A largely helical protein surface that mixes greasy side chains with charged ones poses a chemical problem: a binder has to cover the hydrophobic patches without stranding polar groups away from water. Our example is a DUF2007 domain-containing protein from Cyanobacteriota. Every structure and outcome here comes from a model's prediction, not from an experiment.

Target sequence: MSWITLRTTAMRWEAELMEQVLAAHGIPARIVDLGLTSYMGMGSPAALQVQSAHQWAARLLLSPIEEELESAD

Starting binder, 88 residues: SMSKKQEELLIKKLKLLIEVFSGDYSEEEKKEKLKEFFGDDEEYDEFKEHMKDKGFKDALKQIKESLKKDHPRLAQLIAEFIEVIENQ

Predicted complex (target, then binder):
């Protein structure tokens, strides 16, 4: 079993949204709190992790969500 | 659930992947056509190795099954991409 970091997020809720999408489609995922103090208390950075064999299937599935988050400024 | 906009974006990506890996393109042409999907040539090469992995195909089958009821066009495209992978 090899977990890899698919991406990091500045806010934990972003990783939770992506985890929920992956889970809805049968892709196991987990969230690791990065444990770093964010300046001014503005975030809870997190790593979204998947199994290495699922990396590209997960990237494909999440790509529309990532594009929407990026375009929202 | 998946919005219509999200579904159409995935349909476009799957159609591109199917075209590239079922067509008669050079490696240079494949990399150029997929440059928006892969950040660099190393990721493209890694993806090509990944396509041989049973776990990747199993994940695609899981996603297809989850989409069959509400997004049958997308599920059908995933099935087509699995066929393309199996012919590599």
């Amino acid at each position: 079993m090899s977990w890899i970091t698919l991406r990091t997020t500045a806010m934990r809720w972003e990783a939770e949204l992506m985890e929920q999408v992956l889970a809805a489609h049968g892709i196991p995922a987990r969230i690791v709190d990065l444990g770093l103090t964010s300046y001014m208390g503005m975030g809870s950075p997190a790593a979204l992790q998947v199994q290495s064999a699922h990396q590209w299937a997960a990237r494909l599935l999440l790509s529309p969500i990532e594009e929407e988050l990026e375009s929202a400024d | 659930s998946m919005s219509k906009k999200q579904e159409e974006l995935l349909i476009k990506k799957l159609k591109l992947l199917i075209e590239v890996f079922s067509g008669d393109y050079s490696e240079e042409e494949k990399k150029e056509k997929l440059k928006e999907f892969f950040g660099d040539d190393e990721e493209y090469d890694e993806f090509k190795e990944h396509m041989k992995d049973k776990g990747f195909k199993d994940a695609l089958k899981q996603i297809k099954e989850s989409l069959k009821k509400d997004h049958p066009r997308l599920a059908q495209l995933i099935a087509e991409f699995i066929e393309v992978i199996e012919n590599q």

The binder's first helix lies against target L60, S63, P64, E67 and E68. Its second and third helices gather around target W56, and its fourth covers target H25, I27, A57 and L61. All substitutions are in the binder. Each design is compared with the parent, the best design so far, and its substitutions carry forward only if it improves on that parent.

Q: Is the predicted effect on affinity of L to M at position 17, with E to R at position 46, positive, negative or null?

A: Negative. Binder L17, in helix 1, grazes target L60, while binder E46, in helix 3, skims target Q55 and W56. Neither replacement keeps a lasting contact. These light touches may matter, but we cannot tell which substitution is responsible.

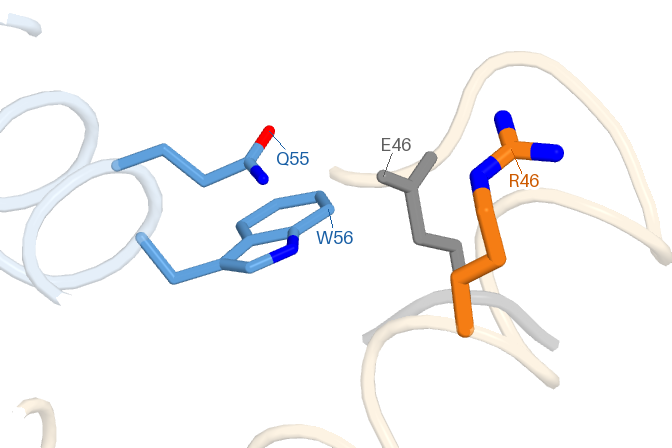
E to R at binder position 46 near target Q55 and W56, with the old side chain gray, the new one orange and target residues blue. The close-ups each come from a single predicted structure, whose polar contacts are dashed; the text counts only contacts that most of the models share.

Q: Does K to M at position 33 undermine the parent's modelled binding?

A: No, it keeps pace. Neither side chain at this helix 2 position holds on to the target, which probably explains why removing the charge matters little. The parent stays.

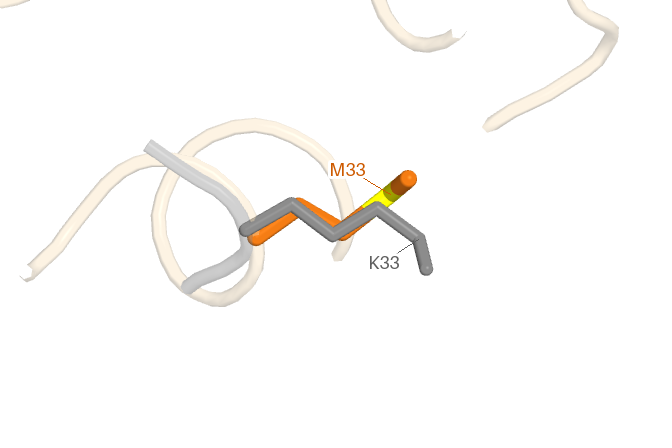
K to M at binder position 33, with no target residue near enough to draw.

Q: With H to M at position 50 and S to W at position 66, is the design expected to keep, gain or lose binding?

A: Likely to lose a great deal. In helix 3, binder H50 hydrogen-bonds to the backbone of target A53 and rests against target W56. In helix 4, binder S66 hydrogen-bonds to target H25. The new design cannot be placed reliably, so lost hydrogen bonds and crowding by tryptophan are only possible causes.

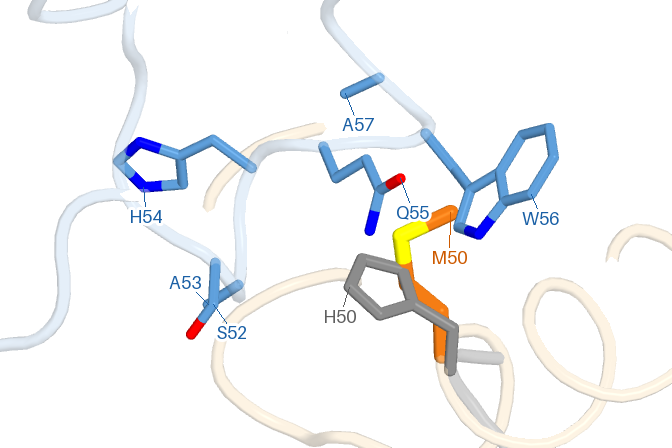
H to M at binder position 50, overlaid on the parent's pose beside target A53 and W56.

Q: Is the predicted effect of F to L at position 38, with L to F at position 67, positive, negative or null?

A: Positive, and this becomes the parent. In helix 2, binder L38 still meets target W56. In helix 4, binder F67 keeps the contact with target H25 and also reaches target L61. Elsewhere, binder L17 settles against target L60. Broader hydrophobic coverage plausibly helps, though neither substitution is tested alone.

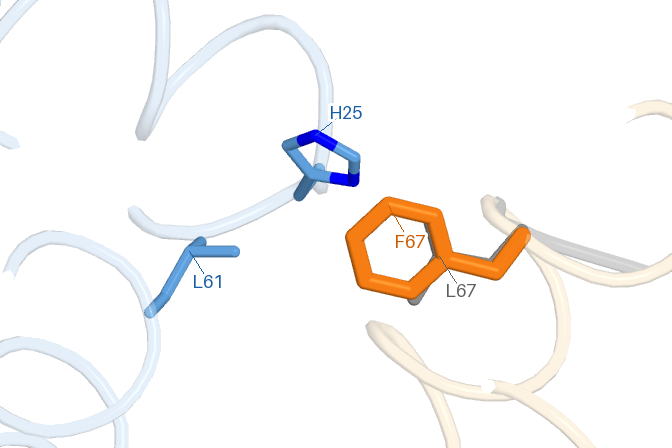
L to F at binder position 67, with target H25 and L61.

Q: Do L to T at position 9, K to E at position 13 and L to I at position 17 undermine predicted binding?

A: No, the design keeps pace, and the parent stays. Along helix 1, binder T9 touches target P64 as leucine does. Binder E13 gives up lysine's salt bridge to target E67 but hydrogen-bonds to target S63, while binder I17 only brushes target L60. The new bond may offset the losses.

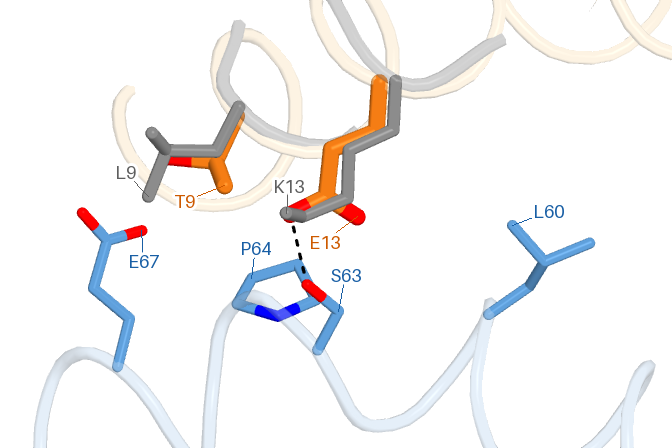
K to E at binder position 13 and L to T at position 9, with target L60, S63, P64 and E67.

Q: Should we expect F to W at position 37, with F to W at position 67, to preserve, strengthen or weaken binding?

A: Likely to weaken it greatly. In helix 2, binder W37 adds target R59 to phenylalanine's contacts with target W56 and L60, and binder W67 gains a hydrogen bond to target H25. However, binder S66 loses its own bond to that histidine, and binder L17 and I63 leave target L60 and A57, respectively. The bulkier rings may gain contacts at their neighbours' expense.

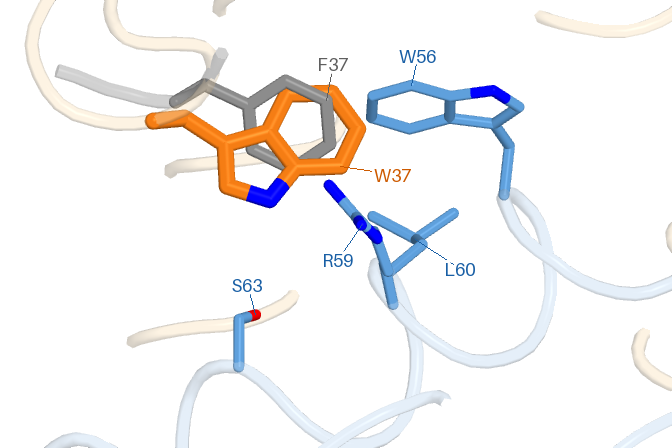
F to W at binder position 37, with target W56, R59 and L60.

Q: Is the computed effect on affinity of L to V at position 17 positive, negative or null?

A: Strongly negative. Binder L17 lies against target L60, and the shorter valine makes no stable contact. Reach is probably only part of the story, since the earlier design with isoleucine here holds level with little contact. Valine's poor helix-forming tendency may contribute, or that design's other substitutions may compensate.

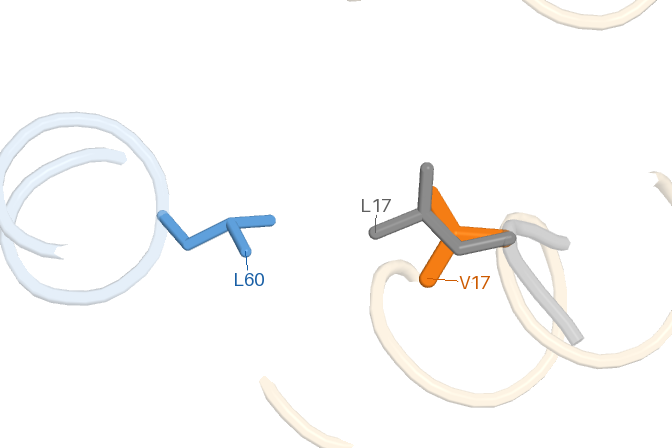
L to V at binder position 17, with target L60.

Q: Do K to R at position 13, L to E at position 17 and F to Y at position 37 undermine the parent's modelled binding?

A: Yes, severely. In the parent, binder K13 pairs with target E67, and binder L17 and F37 cover target L60. No dependable arrangement emerges for the new design. A carboxylate beside that hydrophobic patch could be costly, but any of the substitutions might contribute.

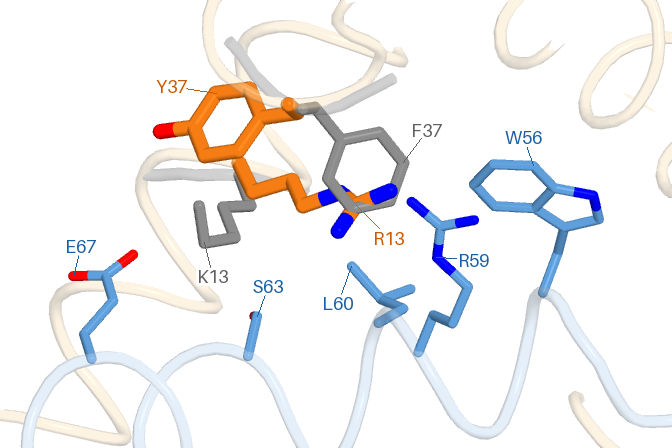
K to R at binder position 13 and F to Y at position 37, overlaid on the parent's pose near target W56, R59, L60 and E67.

Q: With L to M at position 14, E to D at position 43 and I to W at position 63, is the design expected to keep, gain or lose binding?

A: Likely to lose heavily. In the parent, binder L14 grazes target L60, binder E43 touches target W56 and pairs with target R59, and binder I63 nestles among target I27, A57 and L61. Tryptophan may overfill that space and aspartate may fall short, but the new design's placement is too uncertain to tell.

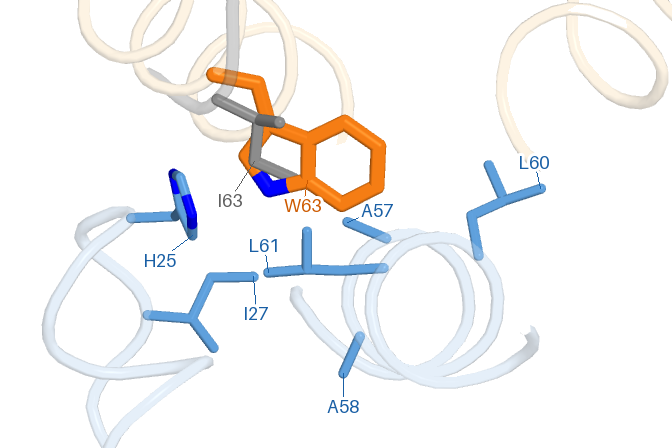
I to W at binder position 63, with target H25, I27, A57 and L61.

Q: Is the predicted effect of L to E at position 9, with E to V at position 46, positive, negative or null?

A: Negative, by a wide margin. Binder E9 still touches target P64 but brings its negative charge near target E67. Binder position 46 remains peripheral, just skimming target W56. Repulsion is a reasonable suspect, although valine may share the blame.

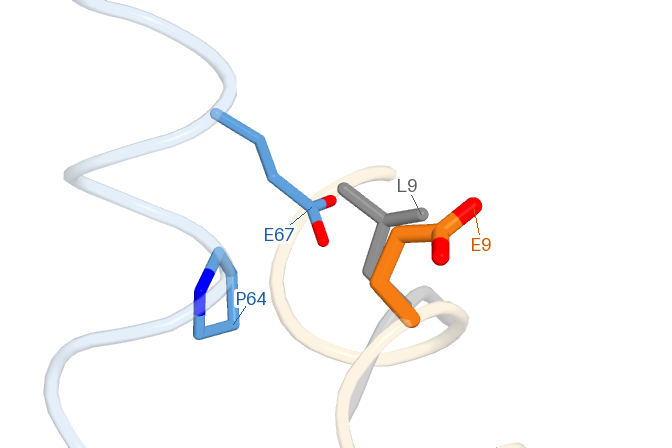
L to E at binder position 9, with target P64 and E67.

Q: Does L to H at position 60 of the binder undermine predicted binding?

A: No, it keeps pace, and the parent stays. This helix 4 leucine only brushes target A57 and L60, whereas histidine sits against target W56 and A57. Other contacts shift: binder H50 moves its hydrogen bond from target A53 to target W56, binder F37 gains a backbone hydrogen bond with target R59, and binder L14 replaces L17 against target L60. Gains and losses appear to cancel.

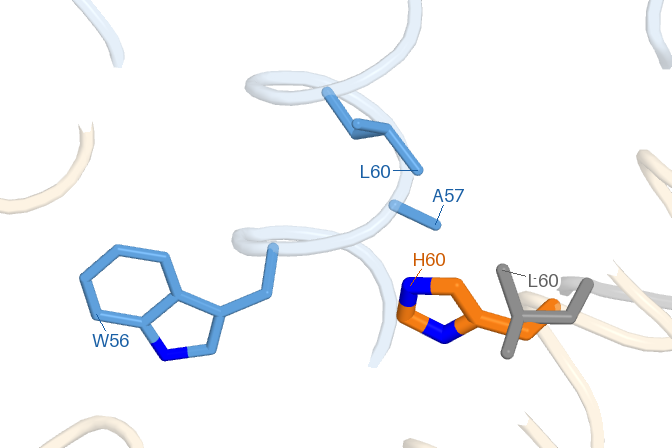
L to H at binder position 60, with target W56, A57 and L60.

Q: Should we expect E to Q at position 43, with F to Y at position 47, to preserve, strengthen or weaken binding?

A: Likely to weaken it sharply. Both helix 3 positions still meet target W56, but neutral glutamine cannot form glutamate's salt bridge to target R59. Tyrosine also adds a hydroxyl that may be awkward to bury. Either could explain the drop.

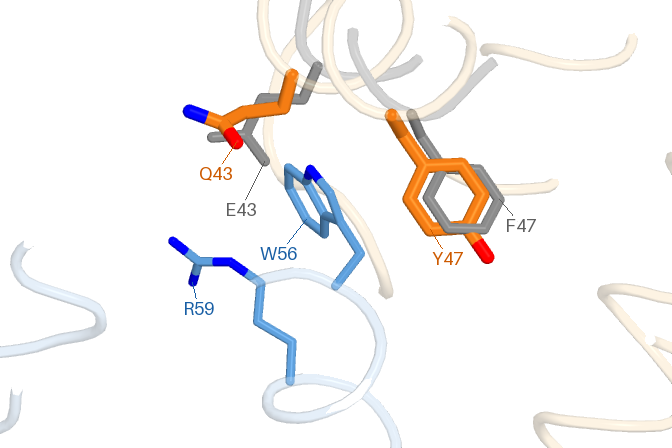
E to Q at binder position 43 and F to Y at position 47, with target W56 and R59.

Q: Is the computed effect on affinity of F to V at position 47 positive, negative or null?

A: Strongly negative. Valine still touches target W56, but binder H50 loses its hydrogen bond and packing with target A53. This lone substitution suggests that the broad phenyl ring both covers the tryptophan and helps position helix 3.

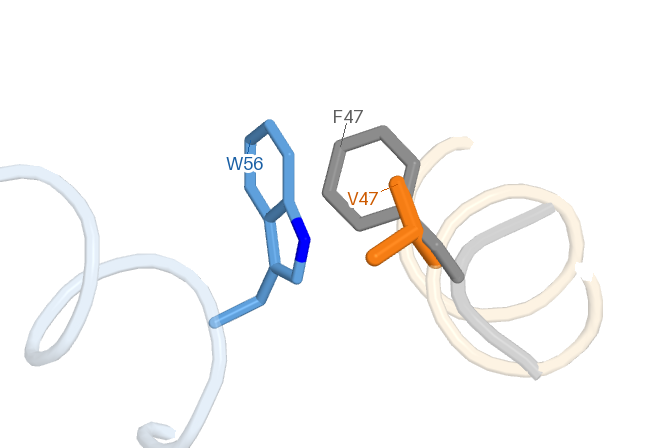
F to V at binder position 47, with target W56.

Q: Do E to L at position 43 and H to Y at position 50 undermine the parent's modelled binding?

A: Yes, badly. Both replacements lie against target W56, but the salt bridge to target R59 and the hydrogen bond to target A53 disappear, and binder I63 leaves target A57. Packing by these side chains apparently cannot repay those losses.

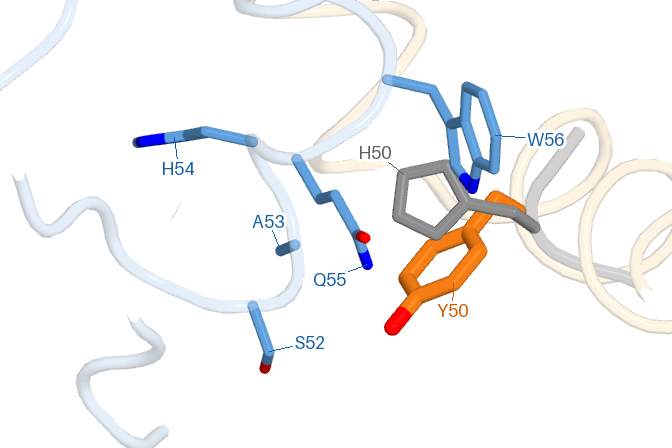
H to Y at binder position 50, with target A53 and W56.

Q: With L to K at position 9, is the design expected to keep, gain or lose binding?

A: Likely to gain, and this becomes the parent. Lysine's hydrocarbon stem preserves the contact with target P64, while its amino group forms a salt bridge to target E67. Charge complementarity would fit the whole series here: the threonine design holds level, the glutamate design falls and lysine improves.

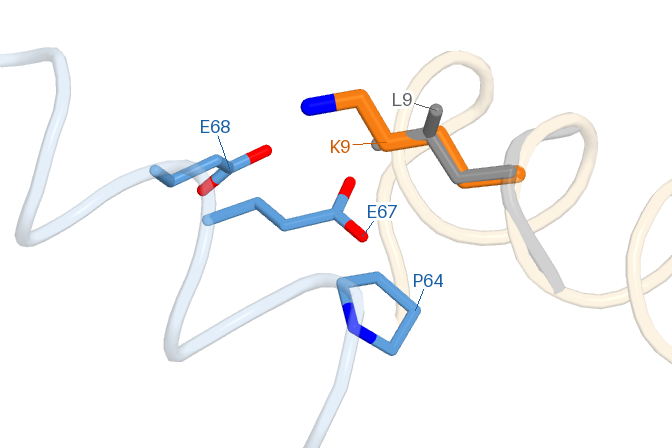
L to K at binder position 9, with target P64, E67 and E68.

Q: Is the predicted effect of F to L at position 47, with S to A at position 66, positive, negative or null?

A: Very negative. The substitutions remove the ring that lies against target W56 and the hydroxyl that bonds to target H25. With no trustworthy placement for this design, we can only infer that one or both features matter.

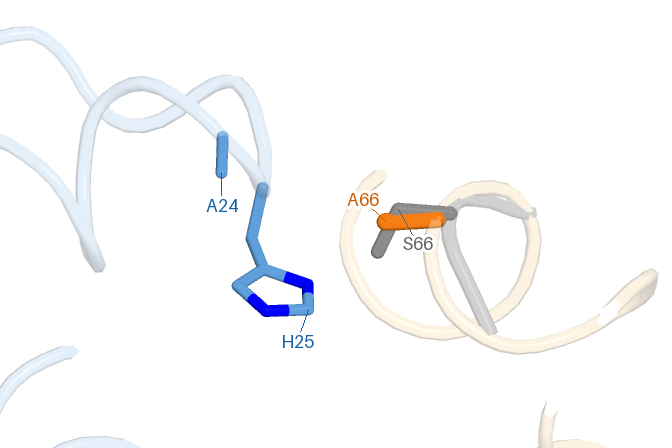
S to A at binder position 66, overlaid on the parent's pose near target A24 and H25.

Q: Do H to A at position 50, D to N at position 53 and Q to R at position 62 undermine predicted binding?

A: No, they build on it, and all are kept. Binder A50 still touches target W56 but gives up histidine's hydrogen bond to target A53, whose backbone now bonds to that of binder F56. In helix 4, binder R62 hydrogen-bonds to the backbone of target G26, which glutamine merely touches. Binder N53, in a loop, grazes target A53 as aspartate does. Alanine may let the backbones approach, but no substitution can claim sole credit.

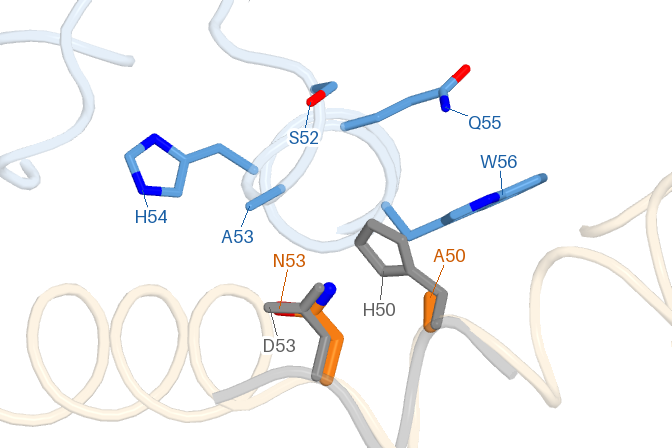
H to A at binder position 50 and D to N at position 53, with target A53, H54 and W56.

This design is the best overall, with far better predicted binding than the start and a confidently modelled interface. It carries the new residues K9, L38, A50, N53, R62 and F67.

Final binder: SMSKKQEEKLIKKLKLLIEVFSGDYSEEEKKEKLKEFLGDDEEYDEFKEAMKNKGFKDALKRIKESFKKDHPRLAQLIAEFIEVIENQ

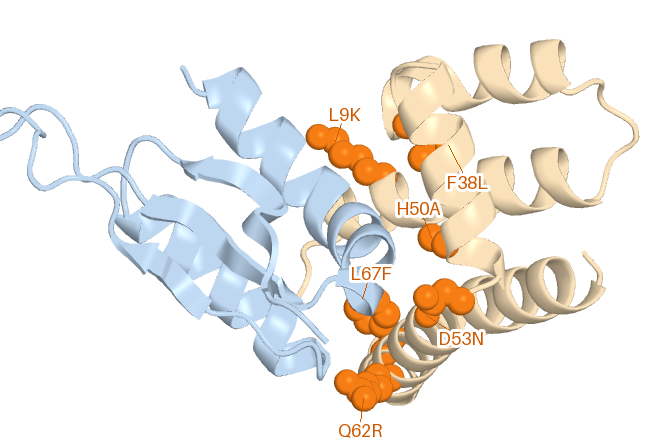
The final complex, with the target pale blue, the binder pale orange and side chains that differ from the start as orange spheres.

The predictions favor a binder that covers the target's hydrophobic residues with closely fitted side chains. Around target W56, phenylalanine at binder position 47 has the clearest support, accompanied by L38, E43, A50 and F56. Target L60 suits binder L10, L17 and F37, while the patch around target L61 suits binder I63 and F67.

Around that core, they favor lysine at binder position 9 facing target E67, although the salt bridge from binder K13 seems negotiable. The best design also keeps binder S66 bonded to target H25, and engages the backbone at target G26 and A53 through binder R62 and the main chain of binder F56.

They argue most directly against valine at binder positions 17 and 47. Evidence from combined substitutions also cautions against negative charge at binder positions 9 and 17, replacing binder E43, and tryptophan at binder positions 37, 63, 66 or 67. On this surface, a new contact appears most useful when it leaves the surrounding fit intact.